Biochemist: What is the target?

Structural biologist: A bacterial transcriptional regulator of the ArsR family, possibly just one domain of it. The binder is a helical minibinder of 89 residues.

Biochemist: The target sequence is: MHRPDEITRICRALAVETRMRILGHLRGGALCVGALAARLNVTQSAVSQHLRILRDAGLVSPDRRGYFIHYRLNEKALLDCAEVFRRKLLGFAKSAHNDATEKGGEKPCARRKASARSRRI

The starting binder is: PSERERRFREAREAIQRFIEKLRAAGASPEVMQTAGKALGLLADIVYHLERGQDPSENVRFLRGIVRRLRAVAPEAAGDEFFRAARRAL

Co-folded model of the target and the binder:
């Protein structure tokens, strides 16, 4: 499981449309900077900067064995992150619907205890 | 290697030589970036073909980039790269 500051860093890496589009193109296999730049119609310099951010977040991995560096999705990292956020968001949603205090022998005195926390799908 | 793979490797080598000529001629940043995109697509096409993977999406993008390269560098339209690309595409 990822630590909370690691999850926030991953969320920041994912919060830019261009980086989401890079990940989308990598679903079909590893691509180099030039190919990504062509597909996204952006400069190679911009792609390189986005890939560094994605790599530092652990979401892509470079393969340096070929003629060019090819980047591929880190599928395990993506799946692990998605599961953590799914569980957190479900927990937040369920906590928001906790029962109110009851009276008599069944009556809890507690007020709604849950505070909203960051959530992610 | 297949005939298709051989033709794309030849195109990749031709774009590398073309880039060197364009650089020596002082080609604009737009021309150099467009040529670099062609090289990247060709590198990935060869990479995927070597692994038995489908290059079709990269081939589609390459067709567009070749057209754009001819448009932004019309004075170089006679370069061997364009013939090699035609044979591969």
């Amino acid at each position: 499981m990822h630590r909370p500051d690691e999850i926030t860093r991953i969320c920041r890496a994912l919060a830019v449309e261009t980086r989401m589009r890079i990940l989308g193109h990598l679903r079909g296999g590893a691509l180099c900077v030039g190919a990504l730049a062509a597909r996204l119609n952006v400069t190679q310099s911009a792609v390189s900067q986005h890939l560094r951010i994605l790599r530092d977040a652990g979401l892509v991995s470079p393969d340096r064995r070929g003629y060019f560096i090819h980047y591929r999705l880190n599928e395990k990292a993506l799946l692990d992150c998605a599961e953590v956020f799914r569980r957190k968001l479900l927990g937040f949603a369920k906590s928001a619907h906790n029962d109110a205090t009851e009276k008599g022998g069944e009556k809890p005195c507690a007020r709604r205890k849950a505070s909203a926390r960051s959530r992610r799908i | 290697p297949s005939e298709r793979e051989r033709r794309f490797r030849e195109a990749r080598e031709a774009i590398q030589r073309f880039i060197e000529k364009l650089r020596a001629a002082g080609a604009s940043p737009e021309v150099m970036q467009t040529a670099g995109k062609a090289l990247g697509l060709l590198a990935d096409i060869v990479y995927h073909l070597e692994r038995g993977q489908d290059p079709s999406e990269n081939v589609r993008f390459l067709r567009g980039i070749v057209r754009r390269l001819r448009a932004v560098a019309p004075e170089a339209a006679g370069d061997e790269f364009f013939r090699a690309a035609r044979r591969a595409l």

Where do they meet?

Structural biologist: The binder's second and third helices lie against the target's stretch from Gly29 to Val42, and the second also reaches target strand and loop residues from Asp63 to Arg72. All the structures here are computed, and every effect on binding is judged from them, with nothing measured.

Biochemist: Take Leu39Met/Phe61Leu. Binder Leu39 rests on target Phe68, and binder Phe61 on target Arg39. Is this variant predicted to bind more poorly than the starting design?

Structural biologist: Yes, far more poorly, with no reliable bound arrangement. Leucine lacks the flat ring that can lie against an arginine, though either mutation could be responsible. The start remains our working design.

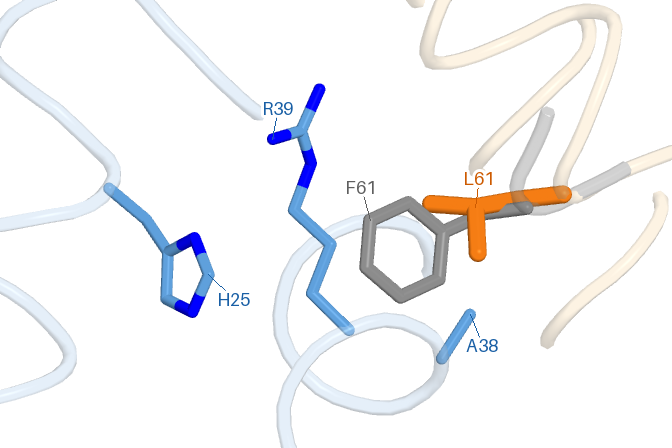
Phe61Leu near target Ala38 and Arg39, with the old side chain gray, the new one orange and target residues blue. Throughout, dashed lines are the polar contacts of just the one model drawn; the discussion ignores those that don't recur across predictions.

Biochemist: Binder Lys37 lies over target Ala37 and Ala38 and hydrogen-bonds to the Val42 backbone, while binder Glu57 forms a salt bridge with target Arg39. Would Lys37Glu/Glu57Gln be expected to mature affinity?

Structural biologist: No, predicted affinity erodes badly, and the binder's placement becomes uncertain. One mutation reverses a charge and the other removes one, so the cause is ambiguous.

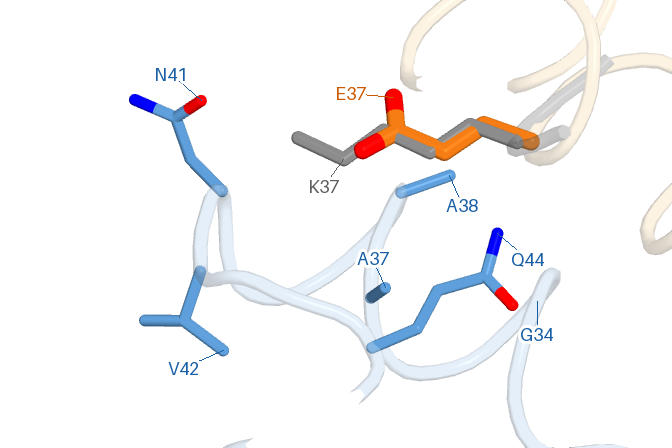
Lys37Glu beside target Ala37, Ala38 and Val42.

Biochemist: Tyr47Thr/Glu57Ser also changes that salt-bridging glutamate. Binder Tyr47 sits against target Ala30 and His70, hydrogen-bonding to Asp63 and Arg72. Gain, loss or wash?

Structural biologist: A large predicted loss, without a trustworthy complex. Threonine is probably too short to span the tyrosine's partners, and serine offers target Arg39 little surface.

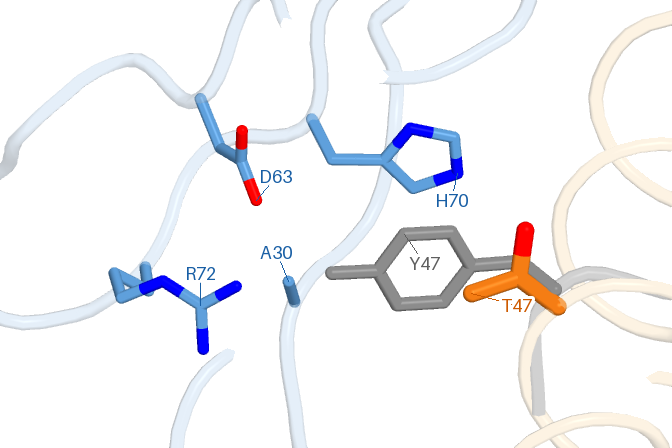
Tyr47Thr with target Ala30, Asp63, His70 and Arg72.

Biochemist: Weaker or stronger with Gln16Glu/Glu57Val? Binder Gln16 only grazes target Tyr67, and Glu57 pairs with target Arg39.

Structural biologist: Neither, by prediction, so the working design stands. Glu16 touches and hydrogen-bonds to target Tyr67, and Val57 still leans on target Arg39. The salt bridge looks dispensable, although the new hydrogen bond could be masking a cost.

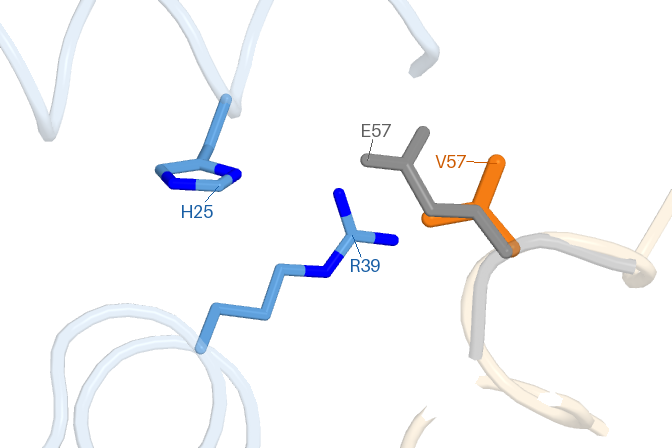
Glu57Val near target His25 and Arg39.

Biochemist: Binder Glu57 and Phe61 both contact target Arg39. How does Glu57Thr/Phe61Leu affect the bound state?

Structural biologist: It is strongly destabilised in the model, with no clear docking. Shrinking two of that arginine's partners together may leave it poorly covered.

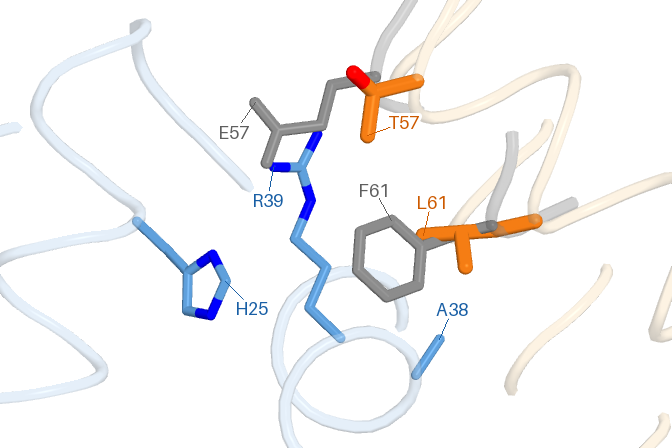
Glu57Thr/Phe61Leu around target Ala38 and Arg39.

Biochemist: Does Lys37Glu/Gly40Val make a better or worse binder? The lysine covers target Ala37 and Ala38, and binder Gly40 just brushes target Cys32, Gly34 and Ala35.

Structural biologist: A far worse one, predictions say, and they settle on no position for it. Glutamate cannot donate the lysine's hydrogen bond, and branched valine may crowd a close approach.

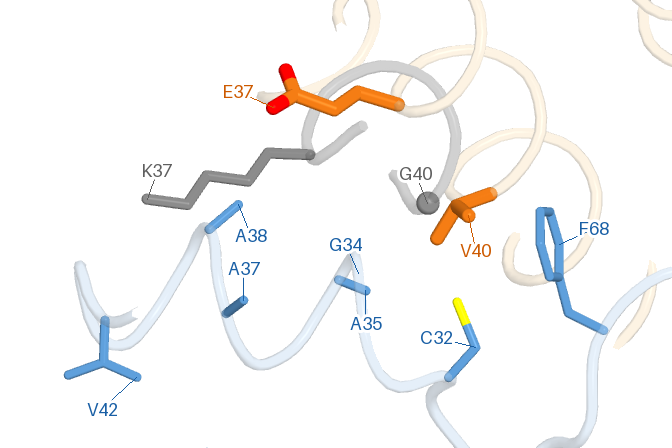
Lys37Glu/Gly40Val facing target Cys32, Gly34, Ala35, Ala37 and Ala38.

Biochemist: Lys37Leu/Tyr47Ser replaces the binder's links to the target Val42 backbone and to Asp63 and Arg72. A colleague expects poorer binding. Is that so?

Structural biologist: The prediction agrees, by a wide margin, and yields no dependable complex. Leucine's side chain cannot hydrogen-bond and serine has little reach, so two anchors may be lost at once.

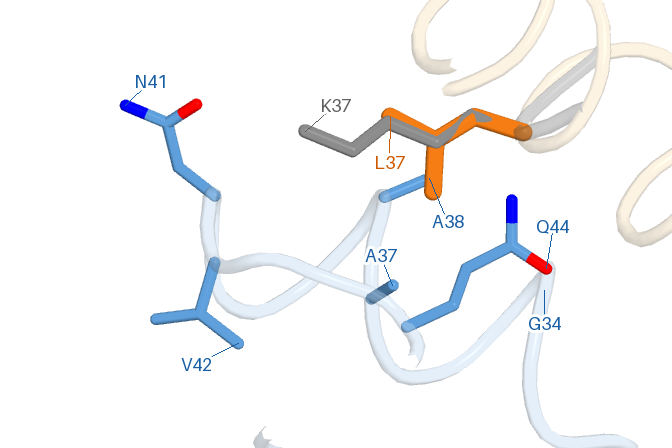
Lys37Leu near target Ala37, Ala38 and Val42.

Biochemist: Lys37Arg/Glu57Gln changes the binder's contacts with target Ala37, Ala38 and Val42, and its salt bridge to target Arg39. Does it mature affinity?

Structural biologist: No, computed affinity drops steeply and the docking is unresolved. Keeping a positive charge at binder position 37 is not enough here. Its shape may matter, or Gln57 may be the problem.

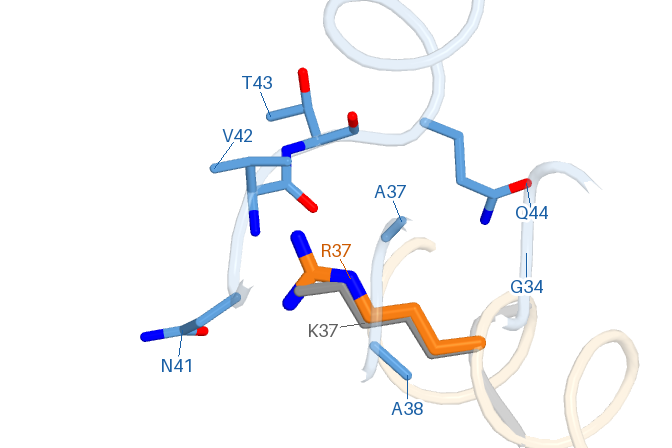
Lys37Arg beside target Ala38, Asn41 and Val42.

Biochemist: Binder Leu41 nestles against target Ala35 and Ala38, and Lys37 shares that second alanine. Lys37Glu/Leu41Val: gain, loss or wash?

Structural biologist: A heavy predicted loss, with no credible bound geometry. Valine may fall short of the alanines, but every variant carrying Glu37 fares badly, so I cannot single valine out.

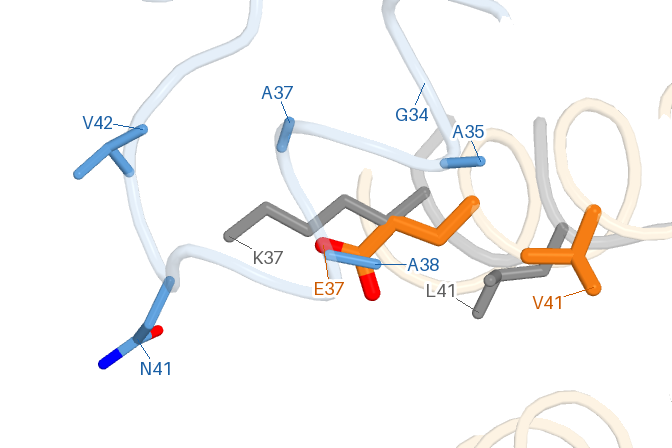
Lys37Glu/Leu41Val over target Ala35, Ala37 and Ala38.

Biochemist: Binder Ala43 touches target Phe68, and binder Asn58 hydrogen-bonds to target Arg39. Is Ala43His/Asn58Glu weaker or stronger?

Structural biologist: Much weaker in the prediction, which cannot place it convincingly. Glutamate might seem a natural partner for arginine, but it could sit badly here, or histidine could crowd target Phe68.

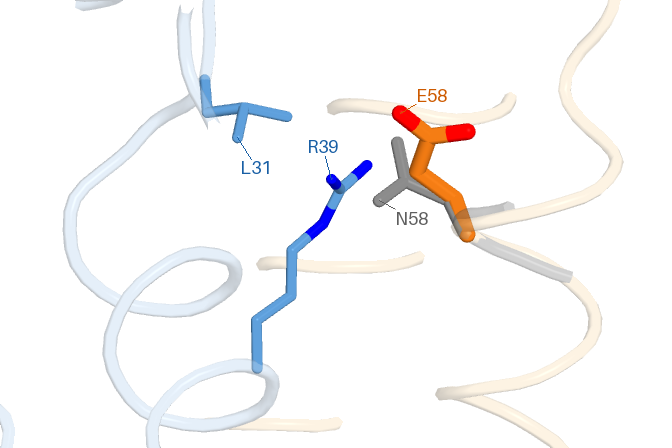
Asn58Glu near target Leu31 and Arg39.

Biochemist: What does Leu41Met/Asn58Phe do to the bound state? The leucine meets target Ala35 and Ala38, and the asparagine bonds to target Arg39.

Structural biologist: It greatly destabilises the modelled complex, leaving the arrangement in doubt. Phenylalanine gives up that hydrogen bond and adds bulk, while flexible methionine may fit the alanines less snugly.

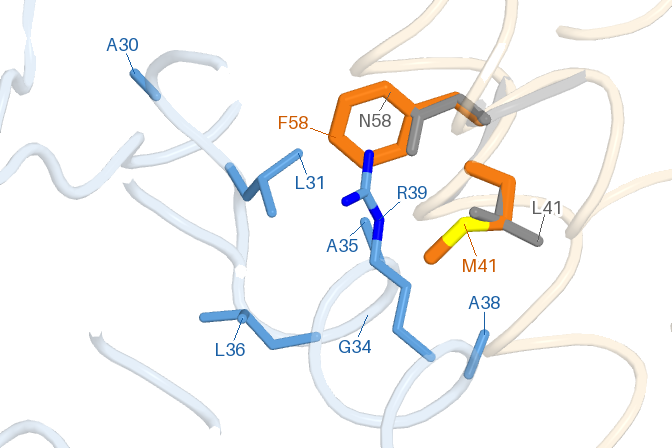
Leu41Met/Asn58Phe with target Ala35, Ala38 and Arg39.

Biochemist: Better or worse with Leu41Trp/Phe61Leu? These binder residues cover the target's Ala35 and Ala38, and its Arg39, respectively.

Structural biologist: Far worse, as computed, with no stable placement. Tryptophan may be too large for the leucine's space. Leu61 is also common to several poor variants, though it never appears alone.

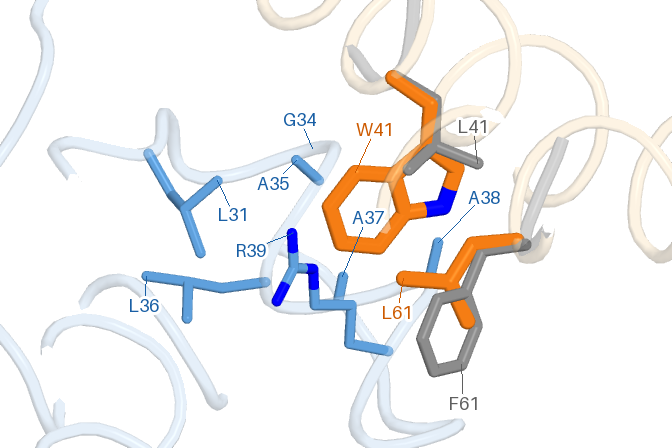
Leu41Trp/Phe61Leu against target Ala35, Ala38 and Arg39.

Biochemist: In Lys21Arg/Lys37Trp, binder Lys21 has no lasting target contact, while Lys37 meets target Ala37, Ala38 and the Val42 backbone. Does this one bind more poorly?

Structural biologist: No, it is predicted to bind more strongly, and becomes the working design. Trp37 keeps those contacts, including the backbone hydrogen bond, and also packs against target Asn41 and Val42. Arg21 still has no steady partner, so the likelier cause is the broad indole, covering more surface while retaining a donor. The mutations are not separated, however.

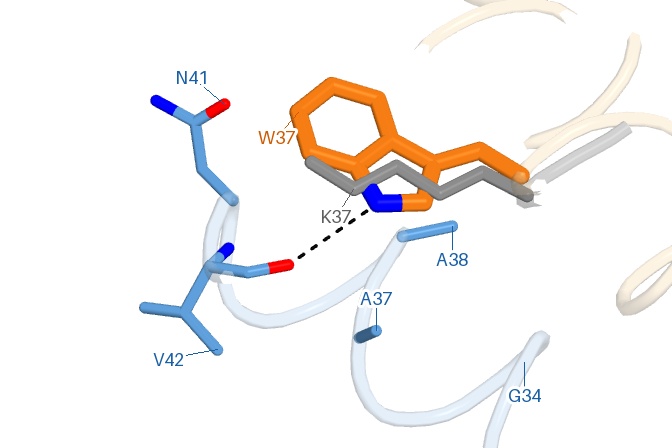
Lys37Trp beside target Ala37, Ala38, Asn41 and Val42.

Biochemist: On that background, binder Leu41 sits on target Ala35 and Ala38, and binder His48 hydrogen-bonds to the target Ala30 backbone. Is Leu41Tyr/His48Leu affinity-maturing?

Structural biologist: No, expected affinity falls sharply, and no convincing complex emerges. Tyrosine may fit the alanine patch poorly, and leucine cannot replace the histidine's hydrogen bond.

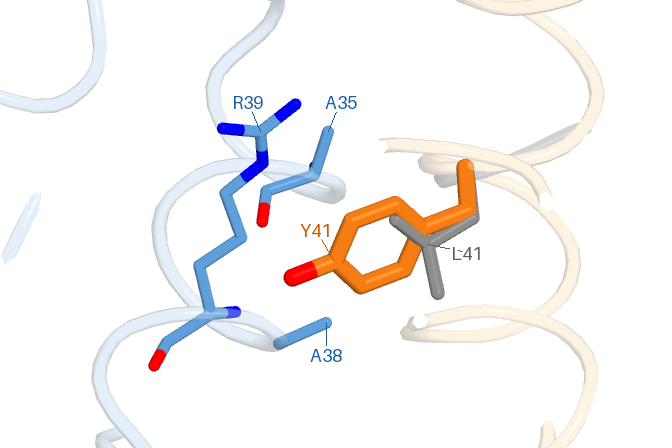
Leu41Tyr near target Ala35, Ala38 and Arg39.

Biochemist: Binder Gly40 skims target Cys32, Gly34 and Ala35, and binder Arg68 hydrogen-bonds to target Asn41. Gly40Met/Arg68Asn: gain, loss or wash?

Structural biologist: A plain predicted loss. Met40 packs against target Cys32, Gly34 and Phe68, but Asn68 holds no steady contact. Binder Trp37 loses its backbone hydrogen bond and its packing on target Asn41, and binder Leu41 leaves target Ala38. Binder Tyr47 gains packing on target Asp63, while binder Arg51 nears the like-charged target Arg65. Methionine may wedge the helices apart, or losing the arginine may loosen that end.

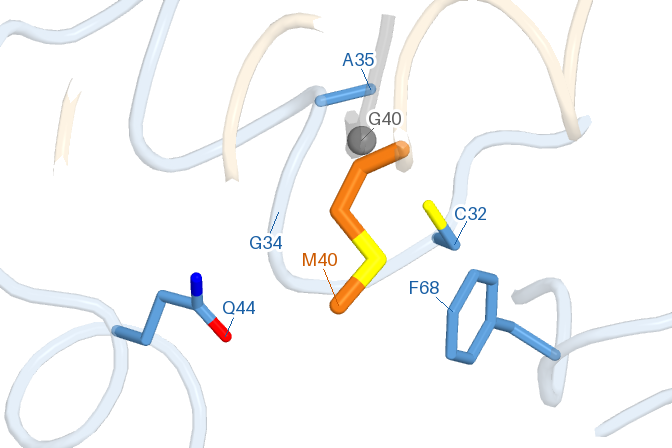
Gly40Met facing target Cys32, Gly34 and Phe68.

Biochemist: Weaker or stronger with Gln33Leu/Arg68Phe? Binder Gln33 hardly reaches target Thr43, and Arg68 bonds to target Asn41.

Structural biologist: Predicted to be much weaker, with the binding geometry undetermined. Both variants lacking binder Arg68 decline, which suggests its long polar reach matters, though each carries another mutation.

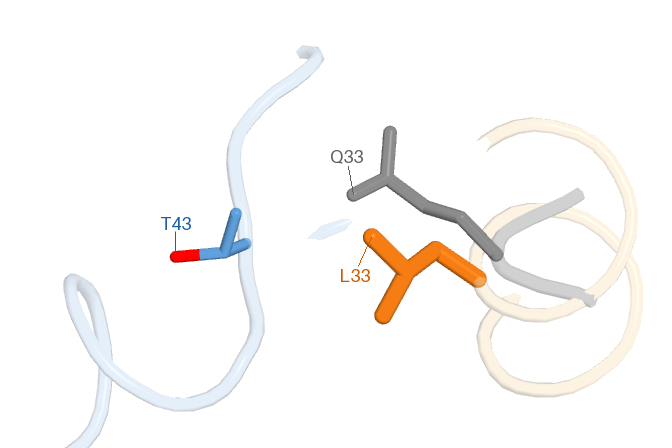
Gln33Leu next to target Thr43.

Biochemist: How does the bound state respond to Leu41Glu/Tyr47Met? The leucine covers target Ala35 and Ala38, and the tyrosine rests on target Ala30 and His70 and hydrogen-bonds to Asp63.

Structural biologist: The model shows severe destabilisation and no assured fit. A carboxylate against two methyl groups is probably costly, and methionine has neither the tyrosine's ring nor its hydroxyl.

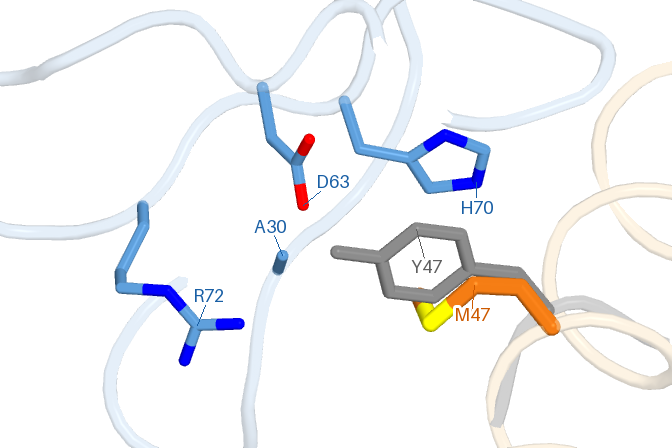
Tyr47Met with target Ala30, Asp63 and His70.

Biochemist: Binder Asp44 packs against target Leu31, Cys32 and Ala35, hydrogen-bonding to the Cys32 backbone and His70. Glu57 has its salt bridge to target Arg39. Does Asp44Ser/Glu57Ile give a better or worse binder?

Structural biologist: A far better one, by prediction, and it takes over as the working design. Ser44 keeps both hydrogen bonds without the packing, and Ile57 lies against target Arg39. Binder Gln33 now packs on target Thr43, although binder Gln16 loses a hydrogen bond to target Tyr67 and binder Arg51 approaches target Arg65. Serine may spare the cost of burying a charge, and isoleucine may suit the arginine's aliphatic stem. The contacts alone do not explain so large a gain or apportion it.

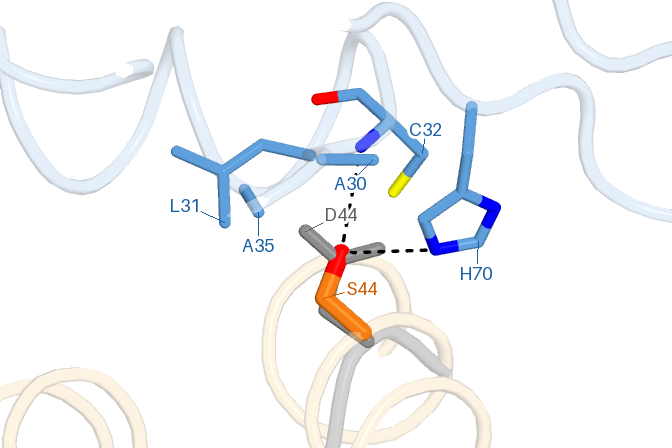
Asp44Ser near target Leu31, Cys32, Ala35 and His70.

Biochemist: Binder Gln16 now grazes target Tyr67 and Phe68, and Trp37 spans target Ala37, Ala38, Asn41 and Val42. Does Gln16Glu/Trp37Tyr bind more poorly than the working design?

Structural biologist: No, predicted binding is comparable, and the mutations are not kept. Glu16 hydrogen-bonds to target Tyr67. Tyr37 keeps the backbone hydrogen bond and adds one to target Asn41, but stops packing on Val42. Binder His48 picks up target Gly29, while binder Gln33 loses its packing on target Thr43. These exchanges seem to cancel.

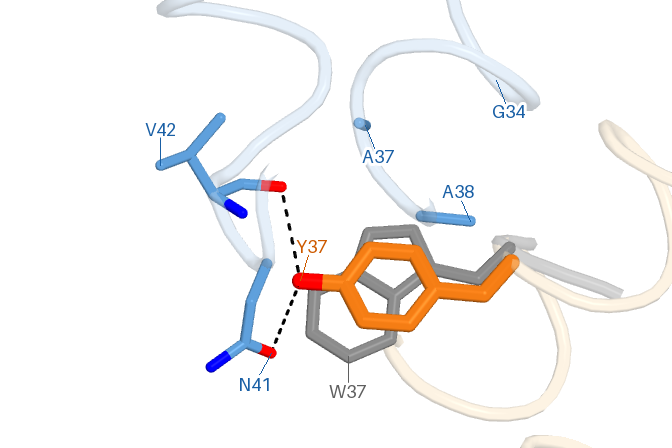
Trp37Tyr beside target Ala37, Ala38, Asn41 and Val42.

Biochemist: Which design comes out best overall?

Structural biologist: The one carrying Lys21Arg/Lys37Trp/Asp44Ser/Glu57Ile. It is predicted to bind far better than the start, with a confidently modelled interface.

Its sequence is: PSERERRFREAREAIQRFIERLRAAGASPEVMQTAGWALGLLASIVYHLERGQDPSINVRFLRGIVRRLRAVAPEAAGDEFFRAARRAL

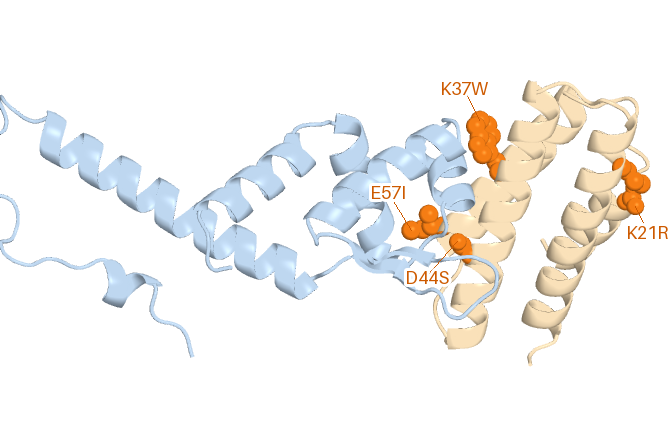
The final complex, with the target pale blue, the binder pale orange and side chains that differ from the start as orange spheres.

Biochemist: So what does this target want from a binder?

Structural biologist: The predictions favor an aromatic hydrogen-bond donor at binder position 37, tryptophan or comparably tyrosine, over target Ala37 through Val42. At binder position 44 they favor small, neutral serine, bonding to the target's Cys32 backbone and His70, together with isoleucine at 57 against target Arg39. That arginine need not have a salt bridge, but seems to want nonpolar cover from binder Ile57 and Phe61, plus a hydrogen bond from Asn58.

They also favor keeping binder Leu41 on the target's Ala35 and Ala38, Tyr47 reaching its Asp63, His70 and Arg72, His48 bonding to its Ala30 backbone, and Arg68 bonding to its Asn41. Binder Leu39 and Ala43 supply modest nonpolar cover for target Phe68.

Biochemist: And what should one avoid?

Structural biologist: On the binder, the predictions disfavor bulk at Gly40 or Ala43, resizing or charging Leu41, removing the rings of Tyr47 or Phe61, glutamate at 37, and neutral polar residues at 57. Every mutation here comes paired with another, so these cautions are inferences about single positions drawn from combinations.